Researcher: The target is the putative flagellum biosynthesis repressor protein FlbT from Alphaproteobacteria: MPLKLTLRRNEKILIGNAVLQNGDAKSEFVVLNHVPVLREKDMMTEEQADTVAKKIYYTILNMYVSPEQERSFHNFYFLLLKQMLVMPLGDEGLDLMMETSEHIIAGDHYKALKSCKKLIDYEAEVLSHGE

The starting antibody Fv, numbered sequentially along each chain, is: VH: EVQLQQSGAELVKPGASVKLSCTASGFSYDRHFIHWVKQRPEKGLEWIGRILMQVGLTKYDPKFQDKATITADTSSNTAYLQLSSLTSEDTAVYYCAGLTKSYNFYWGQGTTLTVSS VL: DIQMTQSPASLSASVGETVTITCRASGNIGDKLAWYQQKQGKSPQLLVYNADKLGDGVPSRFSGSGSGTQYSLKINSLQPEDFGSYYCQHYFRLILTFGGGTKLEIK

Predicted structure:
Amino acid sequence: MPLKLTLRRNEKILIGNAVLQNGDAKSEFVVLNHVPVLREKDMMTEEQADTVAKKIYYTILNMYVSPEQERSFHNFYFLLLKQMLVMPLGDEGLDLMMETSEHIIAGDHYKALKSCKKLIDYEAEVLSHGE
Amino acid sequence: EVQLQQSGAELVKPGASVKLSCTASGFSYDRHFIHWVKQRPEKGLEWIGRILMQVGLTKYDPKFQDKATITADTSSNTAYLQLSSLTSEDTAVYYCAGLTKSYNFYWGQGTTLTVSS
Amino acid sequence: DIQMTQSPASLSASVGETVTITCRASGNIGDKLAWYQQKQGKSPQLLVYNADKLGDGVPSRFSGSGSGTQYSLKINSLQPEDFGSYYCQHYFRLILTFGGGTKLEIK
Repeated sequence: MPLKLTLRRNEKILIGNAVLQNGDAKSEFVVLNHVPVLREKDMMTEEQADTVAKKIYYTILNMYVSPEQERSFHNFYFLLLKQMLVMPLGDEGLDLMMETSEHIIAGDHYKALKSCKKLIDYEAEVLSHGE
Repeated sequence: EVQLQQSGAELVKPGASVKLSCTASGFSYDRHFIHWVKQRPEKGLEWIGRILMQVGLTKYDPKFQDKATITADTSSNTAYLQLSSLTSEDTAVYYCAGLTKSYNFYWGQGTTLTVSS
Repeated sequence: DIQMTQSPASLSASVGETVTITCRASGNIGDKLAWYQQKQGKSPQLLVYNADKLGDGVPSRFSGSGSGTQYSLKINSLQPEDFGSYYCQHYFRLILTFGGGTKLEIK
């Protein structure tokens, strides 16, 4: 299905492997083919990925936008998952890690990003208690 | 394509333990969720548990927590199901099933376990 | 724990008929539902995944439908090779739970 997008002034968006920034006025357009699309609020830079869960998110983002390099990021994902297993996670954290891994194995990187956002929020809650 | 090859039939005595195997082969991903499922004669399918092969993380159905141990050997792409303190109620066909791309499940051929004195 | 209630437990039909098998989940499973056919002595064979997606090589006379807690498998124009057992299965949160099964017999 074609995807209709409305961008606010100066809003950033990822389309394919390009990051675009809208101009000073609202814009509307339609993406006619299947490409990665990611709104500004869902973007993350390498510098922003300063926790294990955020590094996992960044890794999934690279799988999503660079499908031909998926295999190398796939291996890095599982290395980071092992690092996160060292943390004192409860059942909710383990469930979120498993949900994210289900989507990675199934090749649905957009759903993996969505579940990993919940994991980032959970990690922040856990770290606030252990700081 | 993706194949799950299970170990052969077992005939064991009550009170013993058994270890069943499930090996992924072909052009499959070597990084899977492997599930174990029990089917008794003329009965339905019961989930025992699963393992994420790459990290060894497991989850069990509560009624199998004290019966079953699921492990993995990533060098051979093999998952194992160990059943302890065997009784006649453990007589069943045991399947492994792997989650692959597009949320598809691939099933092994099954291993028949007979517990008999 | 989300339970699956599958009905009917057995069903007799003639070749060429259309049959429907249903499954009800005790909670929302997010359309993470599969249907399987199992012939005697064989492993389960995937028919439908994600509630309404046909597995590779599955004839188009099979279709899945439903959402939330109510799901159905429909077999149009029943063929002789379609008799056997049918199971629904959820895989919500990577826990597998199976329906009780439906034995489909040819009249």

Modeller: Every structure and binding effect here is a prediction, and none is measured.

Researcher: How is binding affected by heavy-chain Lys101→Val?

Modeller: Very negatively, the prediction says. This CDR-H3 lysine only grazes target Glu70, Ile105 and Ala106, yet the valine variant has no reliable pose. Such slight contacts don't explain so large a loss, though a β-branched residue may disturb the loop.

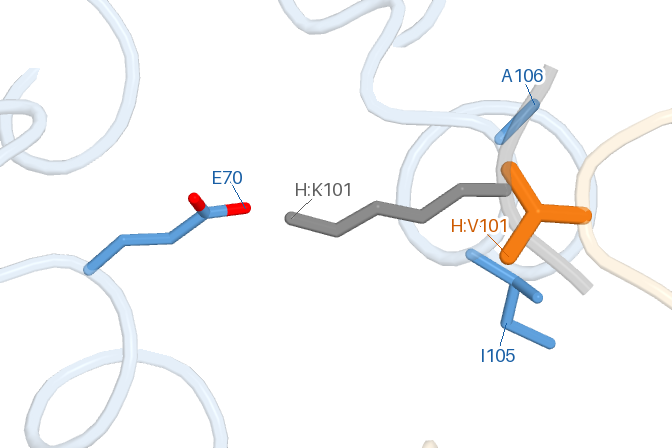
Heavy-chain Lys101→Val, with the old side chain in gray, the new one in orange, and target Glu70, Ile105 and Ala106 in blue. In every panel, a dashed line is a polar contact in that particular model; some don't hold up in repeat predictions, and the text doesn't count them.

Researcher: Should heavy-chain Tyr103→Gln be avoided?

Modeller: Yes, predicted binding drops. This CDR-H3 tyrosine lies against target Glu102, His103, Ala106 and Asp108 and hydrogen-bonds to that histidine. With glutamine, the antibody cannot be placed with confidence. Glutamine can form hydrogen bonds, but probably cannot replace the ring's broad surface.

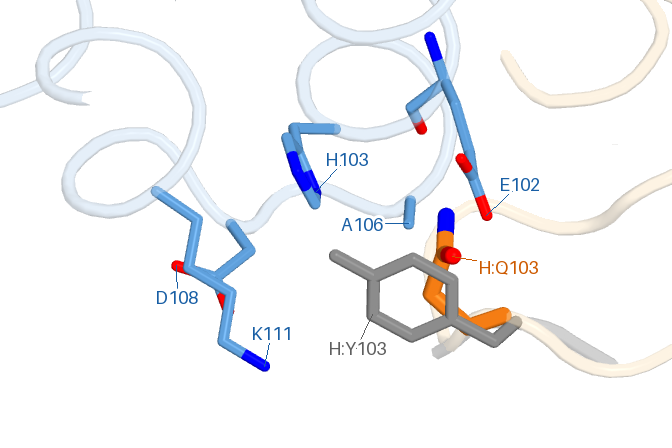
Heavy-chain Tyr103→Gln, laid onto the parent's pose, beside target Glu102, His103, Ala106 and Asp108.

Researcher: Does the heavy-chain Tyr103→His variant bind less or more avidly than the parent sequence?

Modeller: Less avidly, as modelled. Its pose is also uncertain, so I can't say which contacts survive. Histidine keeps an aromatic ring, but is smaller and may not reach as far as tyrosine does.

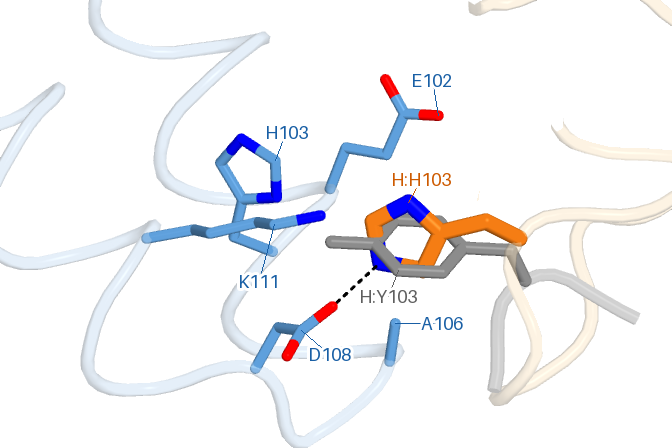
Heavy-chain Tyr103→His beside target Glu102, His103, Ala106 and Asp108.

Researcher: Suppose I introduce heavy-chain Leu52→Gly. What happens to binding?

Modeller: It is expected to decrease sharply. This CDR-H2 leucine rests on target Phe78 and Met98, and no trustworthy pose emerges without it. Glycine presumably leaves that hydrophobic patch uncovered and may loosen the loop.

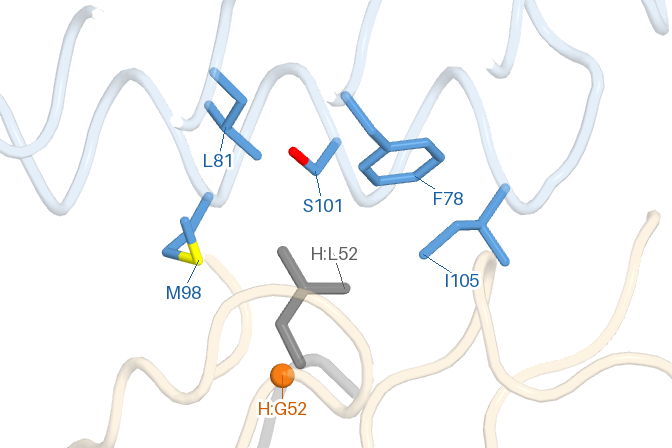
Heavy-chain Leu52→Gly near target Phe78, Leu81, Met98, Ser101 and Ile105.

Researcher: How does heavy-chain Lys101→Met affect binding?

Modeller: Negatively, by a large predicted margin. The lysine's light contact with target Glu70, Ile105 and Ala106 again gives way to an uncertain pose. Methionine is long and unbranched, so branching cannot explain both losses here. Both mutations remove a positive charge, which may matter near this target's acidic residues, although the contacts show no salt bridge.

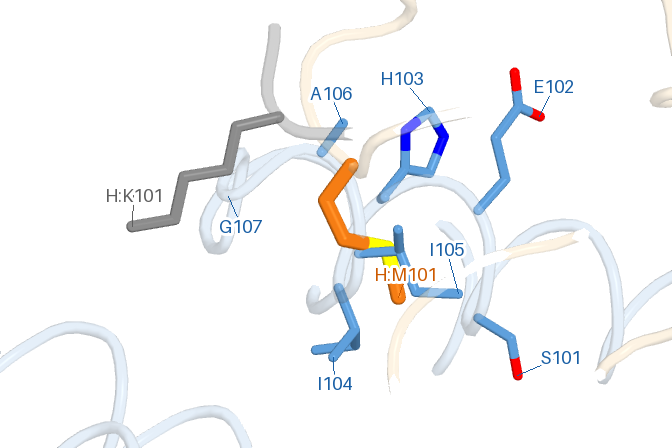
Heavy-chain Lys101→Met, laid onto the parent's pose, beside target residues Ser101 to Gly107.

Researcher: Should heavy-chain Phe33→Leu be avoided?

Modeller: No, it greatly boosts predicted binding and joins the parent sequence. The CDR-H1 phenylalanine contacts target Met98, Ser101, Glu102 and Ile105, while leucine keeps only the methionine. Elsewhere, heavy-chain Tyr103 gains a hydrogen bond to target Asp108. The smaller hydrophobic side chain may let the loops settle better against the helix, even though it touches less itself.

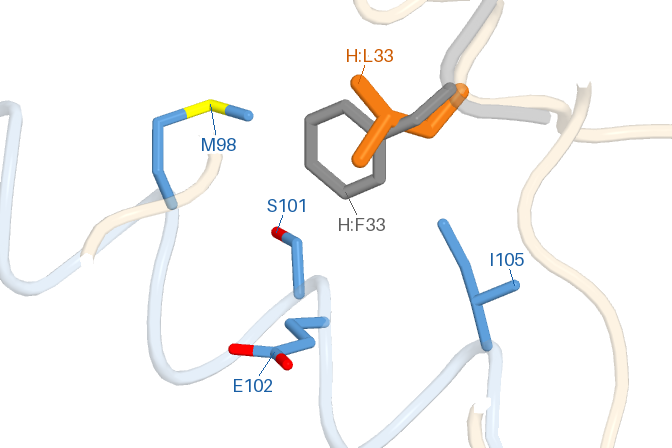
Heavy-chain Phe33→Leu beside target Met98, Ser101, Glu102 and Ile105.

Researcher: Is binding less or more avid with heavy-chain Gln54→Arg added to that parent sequence?

Modeller: Less avid, by prediction. In CDR-H2, arginine keeps glutamine's contact with target Phe78 and adds a hydrogen bond to target Asn75. However, heavy-chain Tyr103 loses its bond to target Asp108, and light-chain Lys32 loses its salt bridge to target Glu102. Those losses seem to outweigh the local gain.

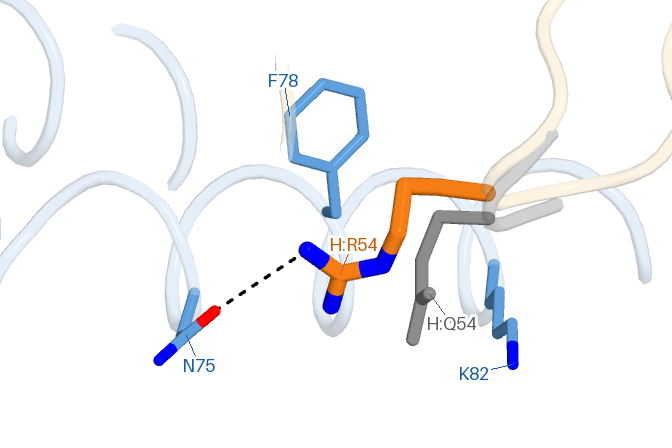
Heavy-chain Gln54→Arg beside target Asn75, Phe78 and Lys82.

Researcher: What happens if I introduce heavy-chain Tyr103→Gln now, with heavy-chain Leu33 in place?

Modeller: Computed binding decreases steeply. The tyrosine now hydrogen-bonds to both target His103 and Asp108 on top of its packing, and the glutamine variant again has no dependable pose. The penalty is larger than before, perhaps because there is more to lose.

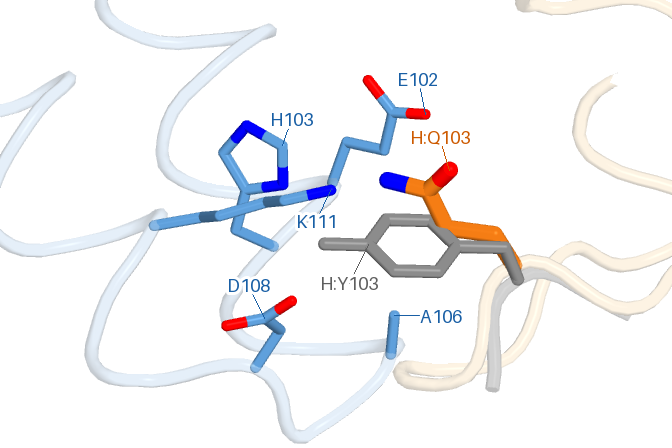
Heavy-chain Tyr103→Gln, laid onto the parent's pose, near target Glu102, His103, Ala106, Asp108 and Lys111.

Researcher: How is binding affected by heavy-chain Leu99→Met?

Modeller: It isn't, really, in the prediction. Either side chain at this CDR-H3 position sits against target Glu102 and Ile105, which fits their similar size and hydrophobic character. The parent sequence keeps leucine.

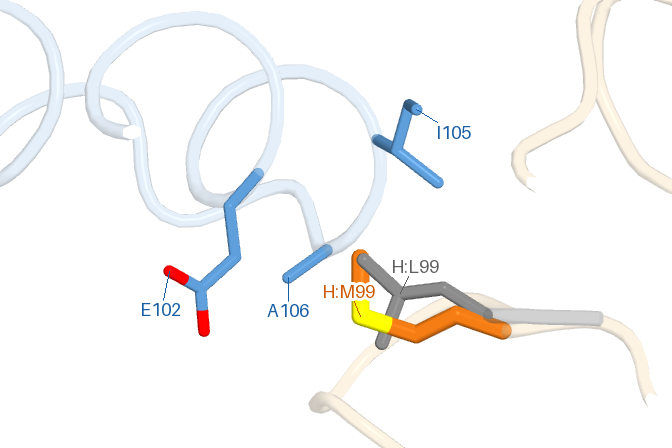
Heavy-chain Leu99→Met beside target Glu102, Ile105 and Ala106.

Researcher: Is heavy-chain Thr100→Gly a mutation to avoid?

Modeller: No, it improves modelled binding and is carried forward. Threonine and glycine both merely brush target Ile105 and Ala106, so the contacts don't explain the gain. Glycine may allow CDR-H3 a backbone shape that is strained with threonine.

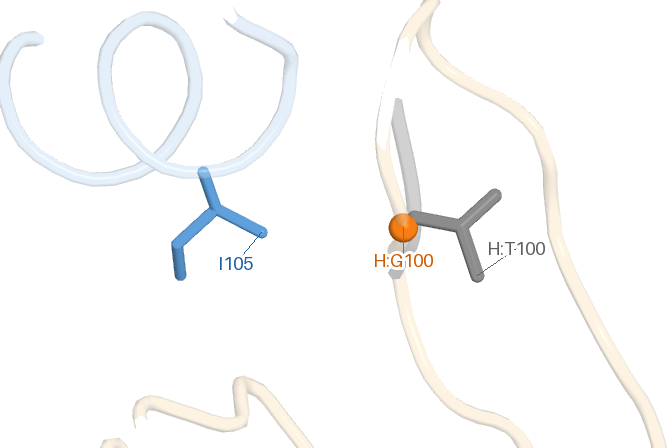
Heavy-chain Thr100→Gly beside target Ile105.

Researcher: Does the heavy-chain Tyr29→Phe variant bind less or more avidly than this parent sequence?

Modeller: Less avidly, according to the prediction. This CDR-H1 tyrosine touches target Glu70, Arg71 and His74 and hydrogen-bonds to the glutamate. Phenylalanine, lacking the hydroxyl, keeps only the arginine and histidine contacts. Heavy-chain Arg31 also loses its hydrogen bond to target Asn75 and its contact with target Phe78, and heavy-chain Leu33 comes off target Met98. The hydroxyl probably helps anchor the whole loop.

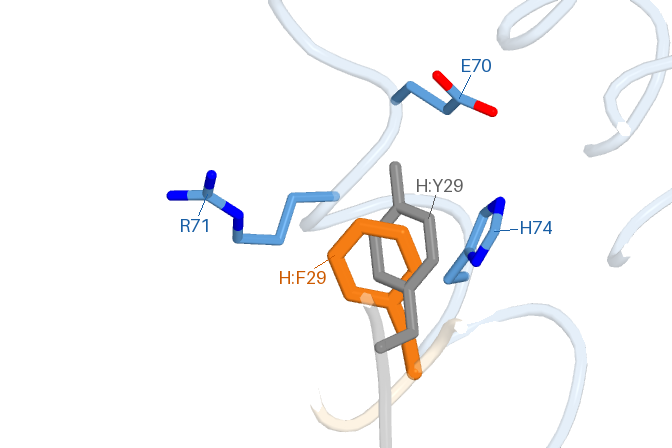
Heavy-chain Tyr29→Phe beside target Glu70, Arg71 and His74.

Researcher: Say the next step is heavy-chain Gly100→Pro. What happens to binding?

Modeller: Predicted binding falls a long way. Proline skims target Ile105 and Ala106 just as glycine does, but packing is lost between heavy-chain Leu33 and target Met98, heavy-chain Leu52 and target Ser101, and heavy-chain Leu99 and target Glu102. Glycine, threonine and proline rank in order of backbone freedom, which suggests that this position governs how the loops seat.

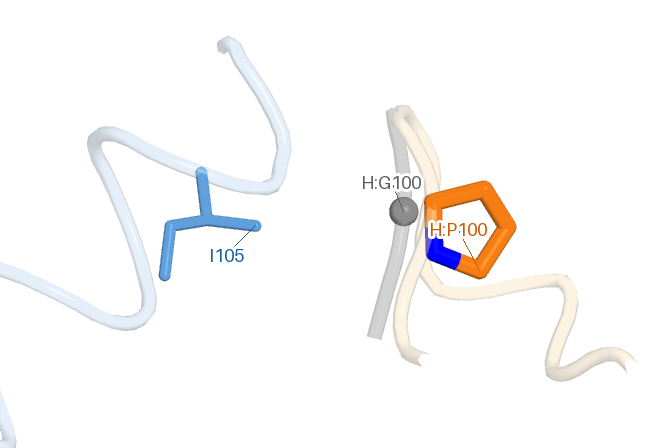
Heavy-chain Gly100→Pro beside target Ile105.

Researcher: How does heavy-chain Tyr103→Phe affect binding?

Modeller: Very negatively, as computed. The ring still meets target Glu102 and Ala106, but loses its hydrogen bonds and packing with target His103 and Asp108. Heavy-chain Leu33 gains contact with target Ile105, while heavy-chain Tyr29 loses its bond to target Glu70, and heavy-chain Arg31 its bond to target Asn75 and contact with target Phe78. Taken with glutamine and histidine, this suggests the site needs both the ring and its hydroxyl.

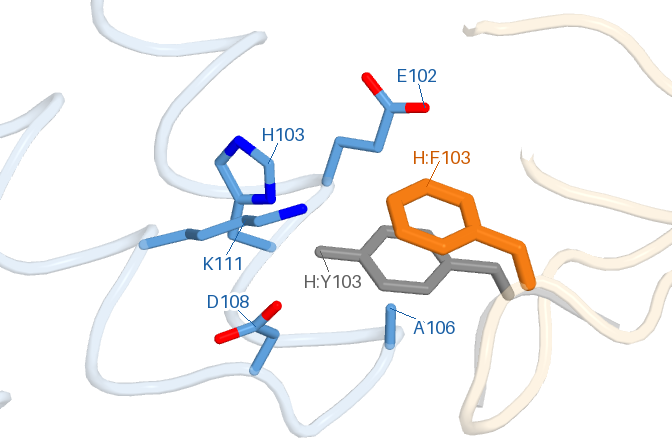
Heavy-chain Tyr103→Phe beside target Glu102, His103, Ala106 and Asp108.

Researcher: Should heavy-chain Arg50→Lys be avoided?

Modeller: No, it boosts predicted binding and is kept. In CDR-H2, lysine retains arginine's contact with target Met98 and adds a salt bridge to target Glu102, perhaps because its compact charged tip fits better. Heavy-chain Lys59 gains a salt bridge to target Asp95, which light-chain Leu94 now touches too. Heavy-chain Leu33 gains packing against target Glu102, while heavy-chain Tyr103 and light-chain Leu94 lose theirs. The new charge pairs plausibly account for the improvement.

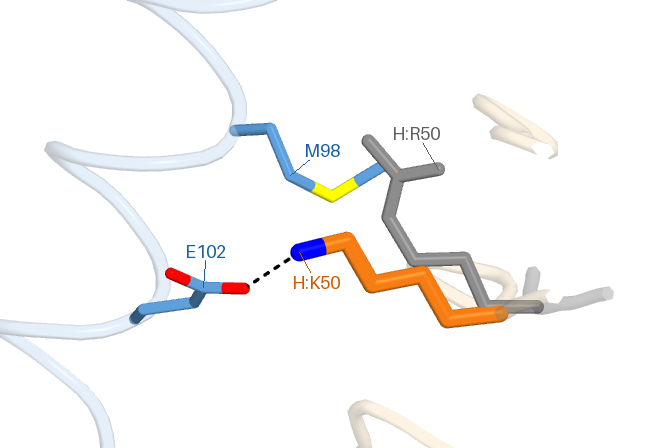
Heavy-chain Arg50→Lys beside target Met98 and Glu102.

Researcher: Which design is best overall?

Modeller: The one with heavy-chain Phe33→Leu + Thr100→Gly + Arg50→Lys. It is predicted to bind far better than the start, and its interface is modelled with confidence. Its sequence is: VH: EVQLQQSGAELVKPGASVKLSCTASGFSYDRHLIHWVKQRPEKGLEWIGKILMQVGLTKYDPKFQDKATITADTSSNTAYLQLSSLTSEDTAVYYCAGLGKSYNFYWGQGTTLTVSS VL: DIQMTQSPASLSASVGETVTITCRASGNIGDKLAWYQQKQGKSPQLLVYNADKLGDGVPSRFSGSGSGTQYSLKINSLQPEDFGSYYCQHYFRLILTFGGGTKLEIK

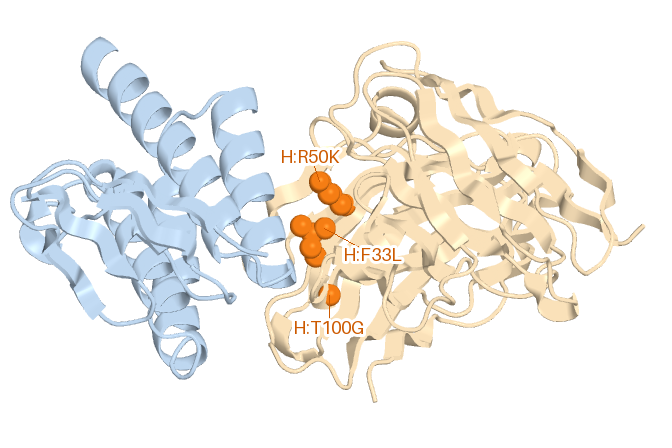
The final complex, with the target in pale blue, the antibody in pale orange, and side chains that differ from the start as orange spheres.

Researcher: What does this target want from a binder?

Modeller: The predictions favor aliphatic side chains against its helices. Heavy-chain Leu33, Leu52, Val55, Leu57 and Leu99, with light-chain Leu94, cover a surface that includes target Phe78, Leu81, Leu85, Met98 and Ile105. Leucine suits heavy-chain position 33 better than phenylalanine, while heavy-chain position 99 also tolerates methionine.

Around that surface they favor polar anchors: heavy-chain Tyr29 bonding to target Glu70, heavy-chain Tyr103 to target His103 and Asp108, and heavy-chain Lys50 and Lys59 pairing with target Glu102 and Asp95, respectively. They also favor heavy-chain Gly100 and Lys101, although both make little direct contact.

In the heavy chain, they argue against removing either tyrosine's hydroxyl, putting glutamine or histidine at 103, stripping the side chain from 52, stiffening 100 with proline, or swapping the charge at 101 for a hydrophobic group. Arginine at heavy-chain 54 is disfavored too, since its new hydrogen bond comes with lost anchors elsewhere.